Target: energy-coupling factor transporter ATP-binding protein EcfA2 from Mycoplasmoides gallisepticum.

Target sequence: MFKSWSKRLKYAPTPLVGDEVLRAQGLKCVFDEKTPEEFWALNGIDFTFEKNKIYCIIGNSGSGKSTLVTHFNGLLTSKYGTLSIRDFKNNHDIVISPNTKKIKNFKRLRKIISMVFQFPEYQLFKDTIQKDIMFGPVALGVHKEEAAKLAKFYLNRMGLDSSYLDVSPFELSGGQKRRVAIAGILAIQSEIIIFDEPTAGLDPKGESEMVELILESKKENKTVIVITHQMEKVLEIADEVILLDKGKILTSGTPYQIFTNPEIMQTTSIALPHVVQVINDLSLRNPIFKKLYDYEPRTVKDLAKVINEVIKNYEKRN

Starting minibinder sequence: MEVVREYHKKEGYSEEEIEEFIEFIRKYFGEDLFDDGIFDKGTQEVLNKVIRELREIEREERERQ

Computed backbone of the complex, before any changes:
Amino acid sequence: MFKSWSKRLKYAPTPLVGDEVLRAQGLKCVFDEKTPEEFWALNGIDFTFEKNKIYCIIGNSGSGKSTLVTHFNGLLTSKYGTLSIRDFKNNHDIVISPNTKKIKNFKRLRKIISMVFQFPEYQLFKDTIQKDIMFGPVALGVHKEEAAKLAKFYLNRMGLDSSYLDVSPFELSGGQKRRVAIAGILAIQSEIIIFDEPTAGLDPKGESEMVELILESKKENKTVIVITHQMEKVLEIADEVILLDKGKILTSGTPYQIFTNPEIMQTTSIALPHVVQVINDLSLRNPIFKKLYDYEPRTVKDLAKVINEVIKNYEKRN
Amino acid sequence: MEVVREYHKKEGYSEEEIEEFIEFIRKYFGEDLFDDGIFDKGTQEVLNKVIRELREIEREERERQ
């Protein structure tokens, strides 16, 4: 019945071509297999990620979001399915399959894919901020002179001036520690960046700064993968939404393809972004607002501008 | 509509400007837009921000004319 449990399944990878950078094929993950406590955290994931896009992975607690991305950075490996990562530098694919006992090029994988965990500020440990930011690049083979340039650049990118380079991380505020920790991850200059709940616990200004950082990473021709439960942020940033449920991808598509599909939204407990909910409510009250969906507004300001346009166009015809 | 009136009075709009905007809201959005319990709290907060942004857009367009 369920082919995902068959021992006869083949784990042959399909090569990555064109803009493809990361592919999961039949990826499963089980804990405590063949015991009463057996739990399939991933139940057959098939998906291909492309360059220069922001992917938001959404789903209820326990749907497999964190387990999935933990396979991408190689911290978990699976007995089932394959993961392929494009290595443009060496012109091949890094393949993690059930036959892989040890990831032989793990240093290269970490240079391709980096991850900003929730609460990255707890990872600072060096004597100075400069050393903390340089640690990742140097560990991955960047010469110290170049790593020092990266440390300055990314510290400034995170809104701290260069005078902080010689300061101890222990003298920083929590918000400053977070900025330094993120700068260290960005300094690796990976092609794929994973953000795990990047706006959790931030005030509105911090949330806006994080959203801007994510959007700028896309402009730098990176693939960005975001795990978040904040549907307002998903609407603002995503090129594509991946909806996980019970370890499977239910569907994927643009934010509006997902959030305006009542069949999808009725079968999940995912809340609508408030911008979309406002459009739904206005459209029921006044049919002229049904045109708002065509503009696909992503923010409050977008929505206000589009409402104004729709009303002005209506007044011209009537 | 009291929310709209209070905001506009605080911002220094004339009574004429306030009534004109209230009639605009009534015409396109309905009389009960700000009634308690119509929308959940999060949706109502976003709607209020949208209406404030809409008023700012209208003001900027008047100043260009």

All structures and outcomes here are computed predictions, not experimental measurements.

## Step 1: V46W

Problem: What happens when V46W puts a tryptophan into the binder's third helix?

Solution: Predicted affinity decreases sharply. In the parent, the best design so far, V46 rests against the target's H274, V275 and V278. The variant has no reliable bound pose, so its contacts cannot be read. A site that suits a small branched side chain probably lacks room for an indole ring. The starting design remains the parent.

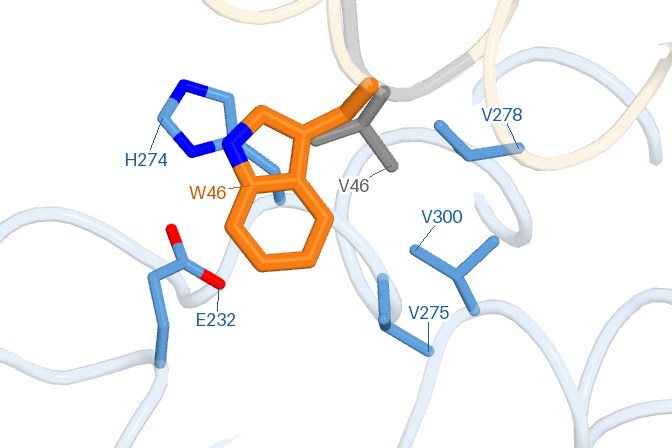
V46W near target H274, V275 and V278, with the old side chain gray, the new one orange and target residues blue. The close-ups each come from a single predicted structure, whose polar contacts are dashed; the text goes by what most predictions agree on, which may be fewer bonds.

## Step 2: E53D

Problem: How does the design respond to E53D, which shortens an acidic side chain in helix 3?

Solution: The calculation strongly disfavors it. E53 lies against the target's K301, whereas the aspartate variant cannot be placed on the target with confidence. The charge is unchanged, so shorter reach or aspartate's lower helix propensity may be responsible. E53 stays.

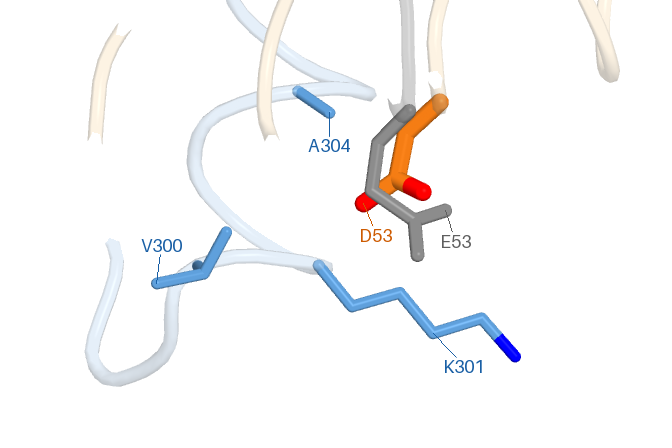
E53D beside target V300, K301 and A304.

## Step 3: L33V

Problem: What does L33V do in the binder loop between helices 2 and 3?

Solution: Computed binding goes up. L33 only grazes the target's L282 and R285, and V33 retains just the light touch on R285. Elsewhere, the binder's L47 comes to rest against L282. The smaller loop residue may let helix 3 settle more closely on this hydrophobic patch. L33V is carried forward in the new parent.

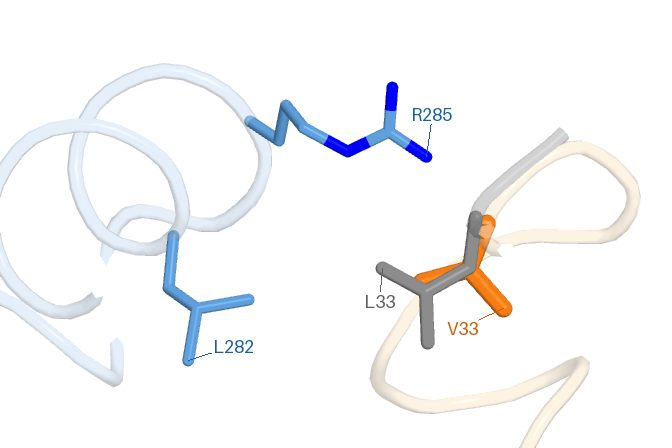
L33V with target L282 and R285.

## Step 4: V4I

Problem: How does V4I, which adds one carbon to a side chain in helix 1, compare with the parent?

Solution: The variant is a better predicted binder. Neither valine nor isoleucine makes lasting contact with the target here, so the interface does not explain the gain. Improved packing or helix stability within the binder is one possibility. The parent now carries L33V+V4I.

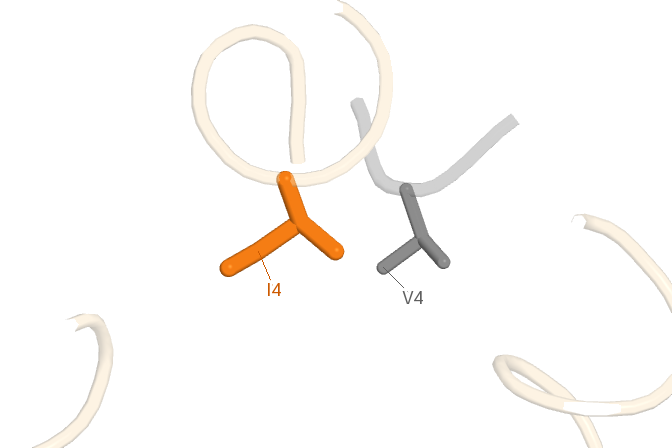
V4I, with no target residue near enough to show.

## Step 5: F21M

Problem: What follows when F21M exchanges an aromatic ring in helix 2 for a flexible chain?

Solution: Computed binding goes down steeply. Neither F21 nor M21 engages the target consistently, leaving no direct contact to account for the drop. The ring may support the binder's own fold and so help position the residues that do meet the target. F21 is kept.

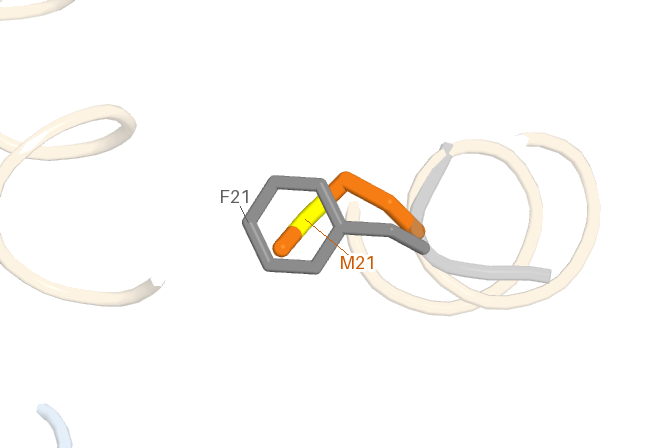
F21M, with no target residue in range of the close-up.

## Step 6: T43Y

Problem: What is the effect of T43Y, a larger hydroxyl-bearing residue early in helix 3?

Solution: Predicted affinity decreases by a wide margin. T43 hydrogen-bonds to the target's Q277 and sits against Q277 and V278. Tyrosine keeps that packing, adds H274 and hydrogen-bonds to D281 instead. The binder's D32 also gains a backbone hydrogen bond to target R285, and V33 moves against that arginine.

However, the binder's F39 loses its packing on R285, and V46 loses V278. The bulky ring seems to make its own contacts at the expense of its neighbors' fit. The parent is unchanged.

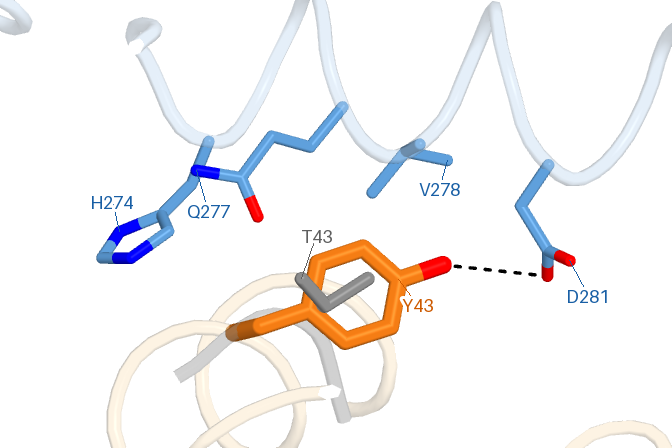
T43Y among target H274, Q277, V278 and D281.

## Step 7: G42E

Problem: How does the binder fare with G42E, which gives a helix 3 glycine an acidic side chain?

Solution: It becomes a poorer predicted binder. G42 only brushes the target's H274, while glutamate lies against the histidine and hydrogen-bonds to it. These added contacts do not explain the decline. The cost of stripping water from a carboxylate, or the loss of glycine's backbone freedom, might outweigh them. The mutation is dropped.

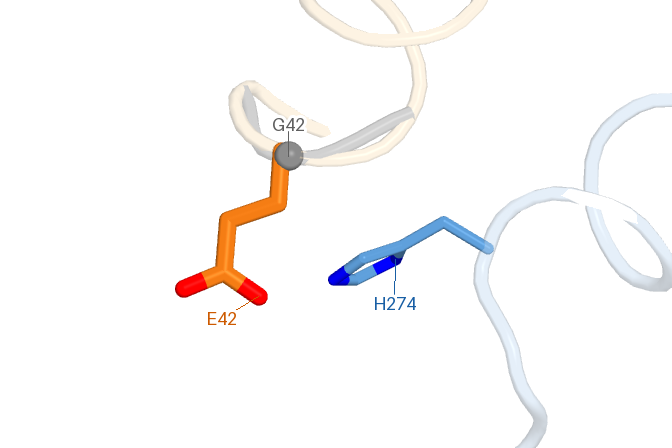
G42E next to target H274.

## Step 8: D32I

Problem: What comes of D32I, which turns a charged loop residue hydrophobic?

Solution: This mutation is heavily disfavored by the calculation. D32 forms a salt bridge with the target's R285. Isoleucine can lean on the arginine but cannot pair with its charge, and the backbone hydrogen bond from the binder's F29 to R285 disappears too. Nonpolar contact appears to be a poor substitute for this polar arrangement. D32 stays.

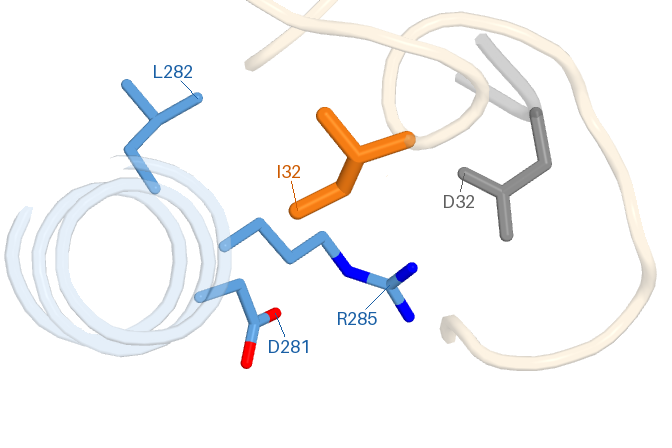
D32I near target D281, L282 and R285, with the old binder laid onto the new pose.

## Step 9: V50F

Problem: What does the calculation make of V50F, a larger hydrophobic residue midway along helix 3?

Solution: Computed binding goes far down. V50 fits against the target's L303 and A304, and with phenylalanine no trustworthy pose emerges. As at binder position 46, the likely difficulty is size: an aromatic ring may hold the helix away from a surface that valine meets closely. The parent keeps V50.

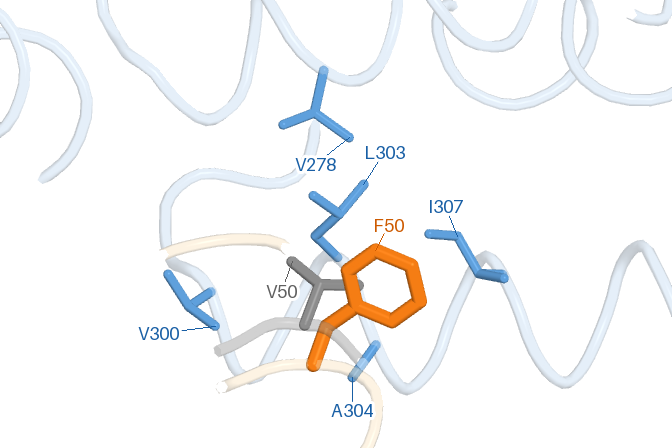
V50F with target V278, V300, L303, A304 and I307.

## Step 10: F24M

Problem: How does F24M, a swap of phenylalanine for methionine in helix 2, affect the design?

Solution: Predicted affinity is essentially unchanged. F24 rests on the target's I311, which methionine only skims. Loosening this hydrophobic contact has no clear cost, suggesting that it contributes little. With no gain either, the parent retains F24.

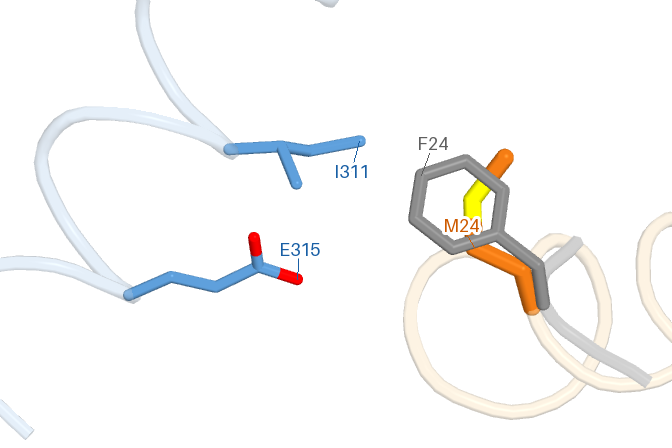
F24M near target I311 and E315.

## Step 11: L54Y

Problem: What happens when L54Y places an aromatic residue farther along helix 3?

Solution: The result is a much poorer predicted binder. L54 nestles against the target's A304, I307 and N308, but tyrosine reaches only N308. The long, rigid ring apparently cannot follow leucine onto the nonpolar surface of A304 and I307. The mutation is not kept.

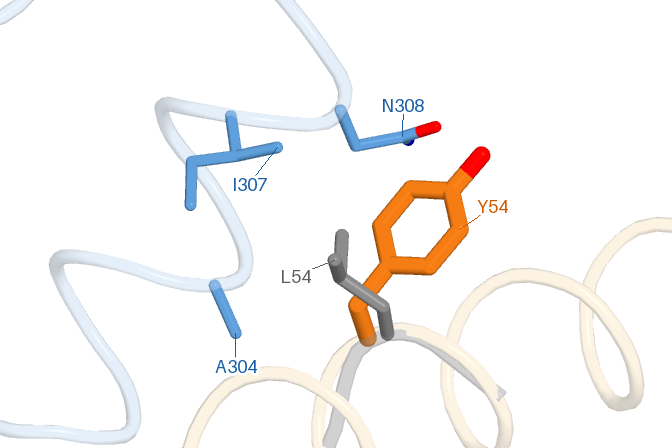
L54Y beside target A304, I307 and N308.

## Step 12: T43M

Problem: How does T43M, with a long and flexible side chain in helix 3, compare with the parent?

Solution: Predicted affinity decreases greatly. Methionine lies against the target's H274 and Q277, giving up threonine's hydrogen bond to Q277 and its packing on V278. The binder's V46 also loses V278, while target R285 loses the F29 backbone hydrogen bond and the F39 packing.

The binder's V33 now presses on R285, and D36 forms a salt bridge with it, though this brings D36 near the like charge of target D281. Both tyrosine and methionine disturb V46 and F39, which suggests that position 43 needs a compact residue. T43 remains.

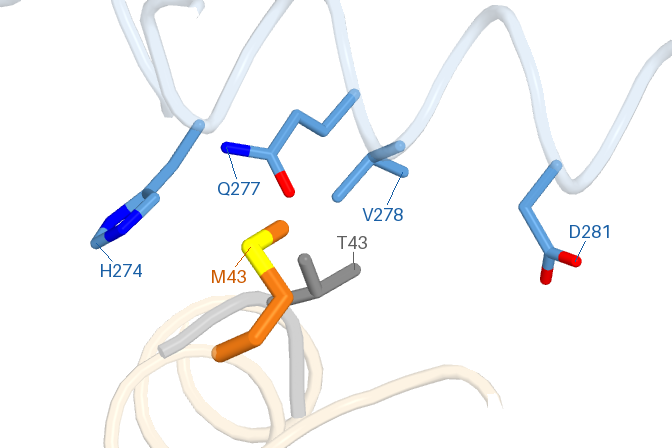
T43M among target H274, Q277, V278 and D281.

## Step 13: D32E

Problem: What does D32E do by lengthening the loop's acidic side chain?

Solution: The calculation disfavors it, though less severely than D32I. The salt bridge to the target's R285 gives way to a glancing contact, and the binder's F29 again loses its backbone hydrogen bond to that arginine. The binder's T43 gains hydrogen bonds to target H274, evidently without making up the loss. Aspartate's geometry seems to matter along with its charge, and D32 is retained.

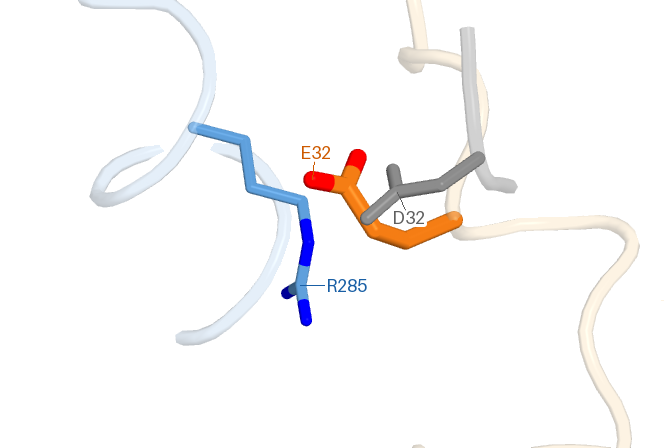
D32E next to target R285.

## Step 14: F24A

Problem: What is the result of F24A, which trims a helix 2 side chain to a methyl group?

Solution: Computed binding holds about level. F24's packing on the target's I311 is gone, and alanine has no persistent target contact. Together with F24M, this suggests that the ring is dispensable despite lying at the interface. The parent stays as it is.

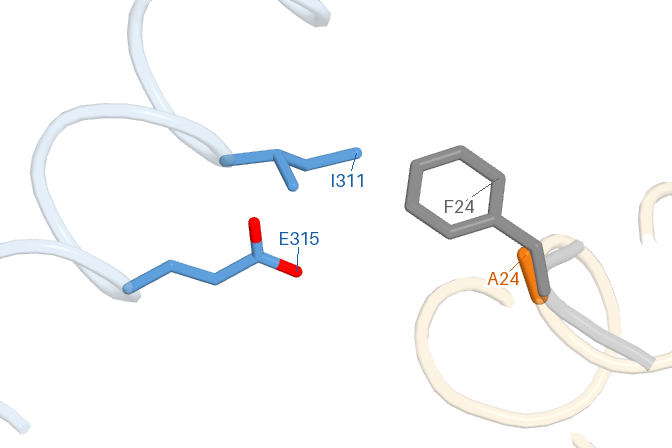
F24A near target I311 and E315.

## Step 15: L54V

Problem: How does the design respond to L54V, a shorter, branched residue in helix 3?

Solution: Computed binding goes down substantially. Valine still meets the target's A304 and I307, but a backbone hydrogen bond to N308 replaces leucine's packing there. The binder's E61 also loses its hydrogen bond to N308. Since both a larger and a smaller residue fare badly, leucine's particular shape probably sets the fit of this part of the helix. L54 is kept.

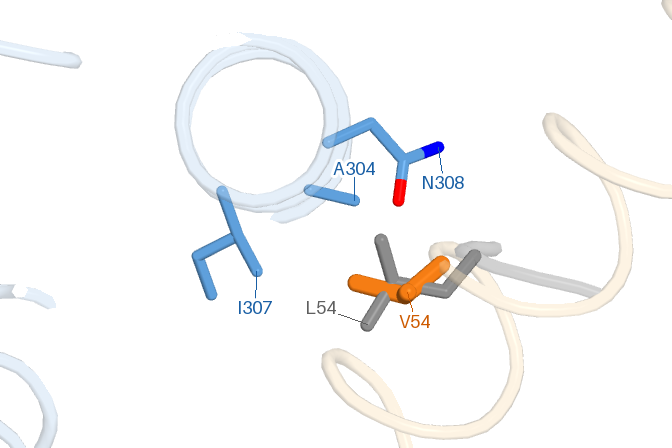
L54V beside target A304, I307 and N308.

## Step 16: I57A

Problem: What follows from I57A, which removes most of a side chain late in helix 3?

Solution: Predicted affinity decreases drastically. I57 covers the target's A304, K305 and N308, while the alanine variant yields no dependable pose. Alanine suits helices well, so lost packing is a likelier cause than a weakened helix. The parent keeps I57.

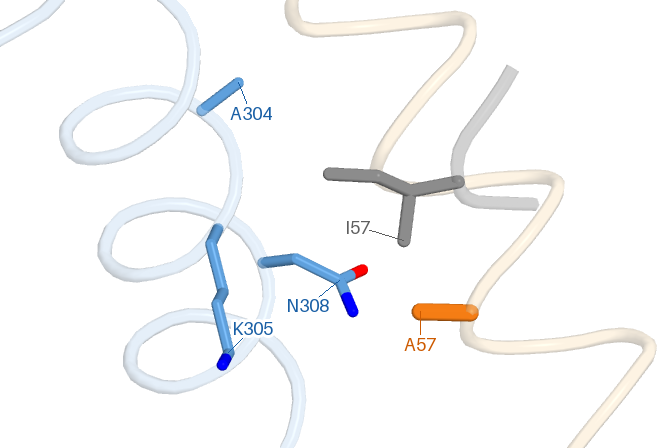
I57A near target A304, K305 and N308, with the variant laid onto the earlier design's pose.

## Step 17: V33P

Problem: What happens when V33P introduces a proline into the loop?

Solution: The variant is a far poorer predicted binder. V33 lightly touches the target's R285, whereas P33 makes a backbone hydrogen bond to it, and the binder's T43 gains a hydrogen bond to target H274. Yet R285 loses both the D32 salt bridge and the F39 packing, and T43 slips off target V278. Proline's constrained backbone probably reshapes the loop around the arginine. V33 stays.

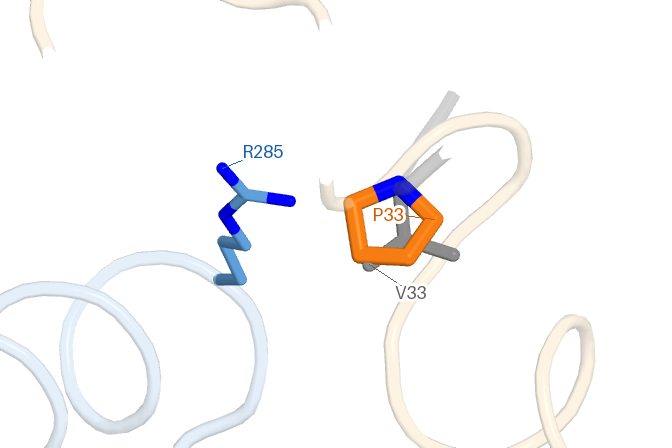
V33P next to target R285.

## The final design

The best design carries L33V+V4I. It is a better predicted binder than the starting design, and its interface is modelled with confidence.

Final sequence: MEVIREYHKKEGYSEEEIEEFIEFIRKYFGEDVFDDGIFDKGTQEVLNKVIRELREIEREERERQ

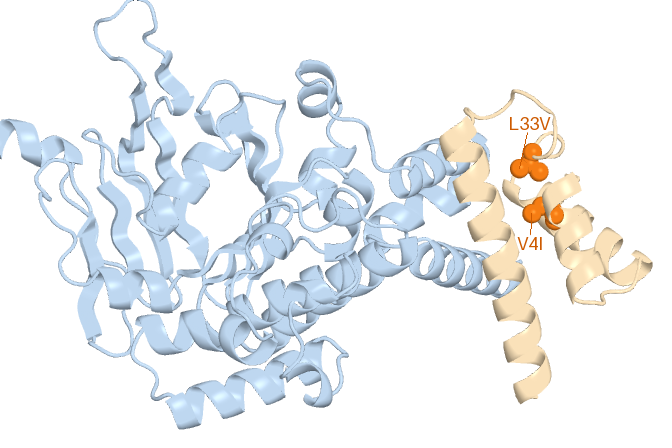
The final complex, with the target pale blue, the binder pale orange and the side chains changed by L33V+V4I as orange spheres.

## What this target wants

The predictions favor a closely fitted aliphatic stripe along binder helix 3: V46 on target H274, V275 and V278, V50 on L303 and A304, L54 on A304, I307 and N308, and I57 on A304, K305 and N308. Aromatic replacements at 46, 50 and 54 are disfavored, as is trimming 54 or 57. The same helix does best with glycine at 42, compact threonine at 43 by target Q277, and glutamate rather than aspartate at 53, although E53 makes no steady contact in the final model.

At target R285, the calculation prefers the D32 salt bridge, accompanied by the F29 backbone hydrogen bond and F39 packing. In that loop, valine is favored over leucine at 33, and proline is best avoided.

The binder's Y28 and F29 also cover a largely hydrophobic target patch including L282, I288, F289, I307 and I311, L47 rests on V278, and E61 pairs with N308 and K312. These binder positions are untested by mutation. F24 tolerates smaller residues, while I4 and F21 matter without steady target contact. Overall, the predictions favor preserving the binder's shape and existing fit over adding contacts that displace their neighbors.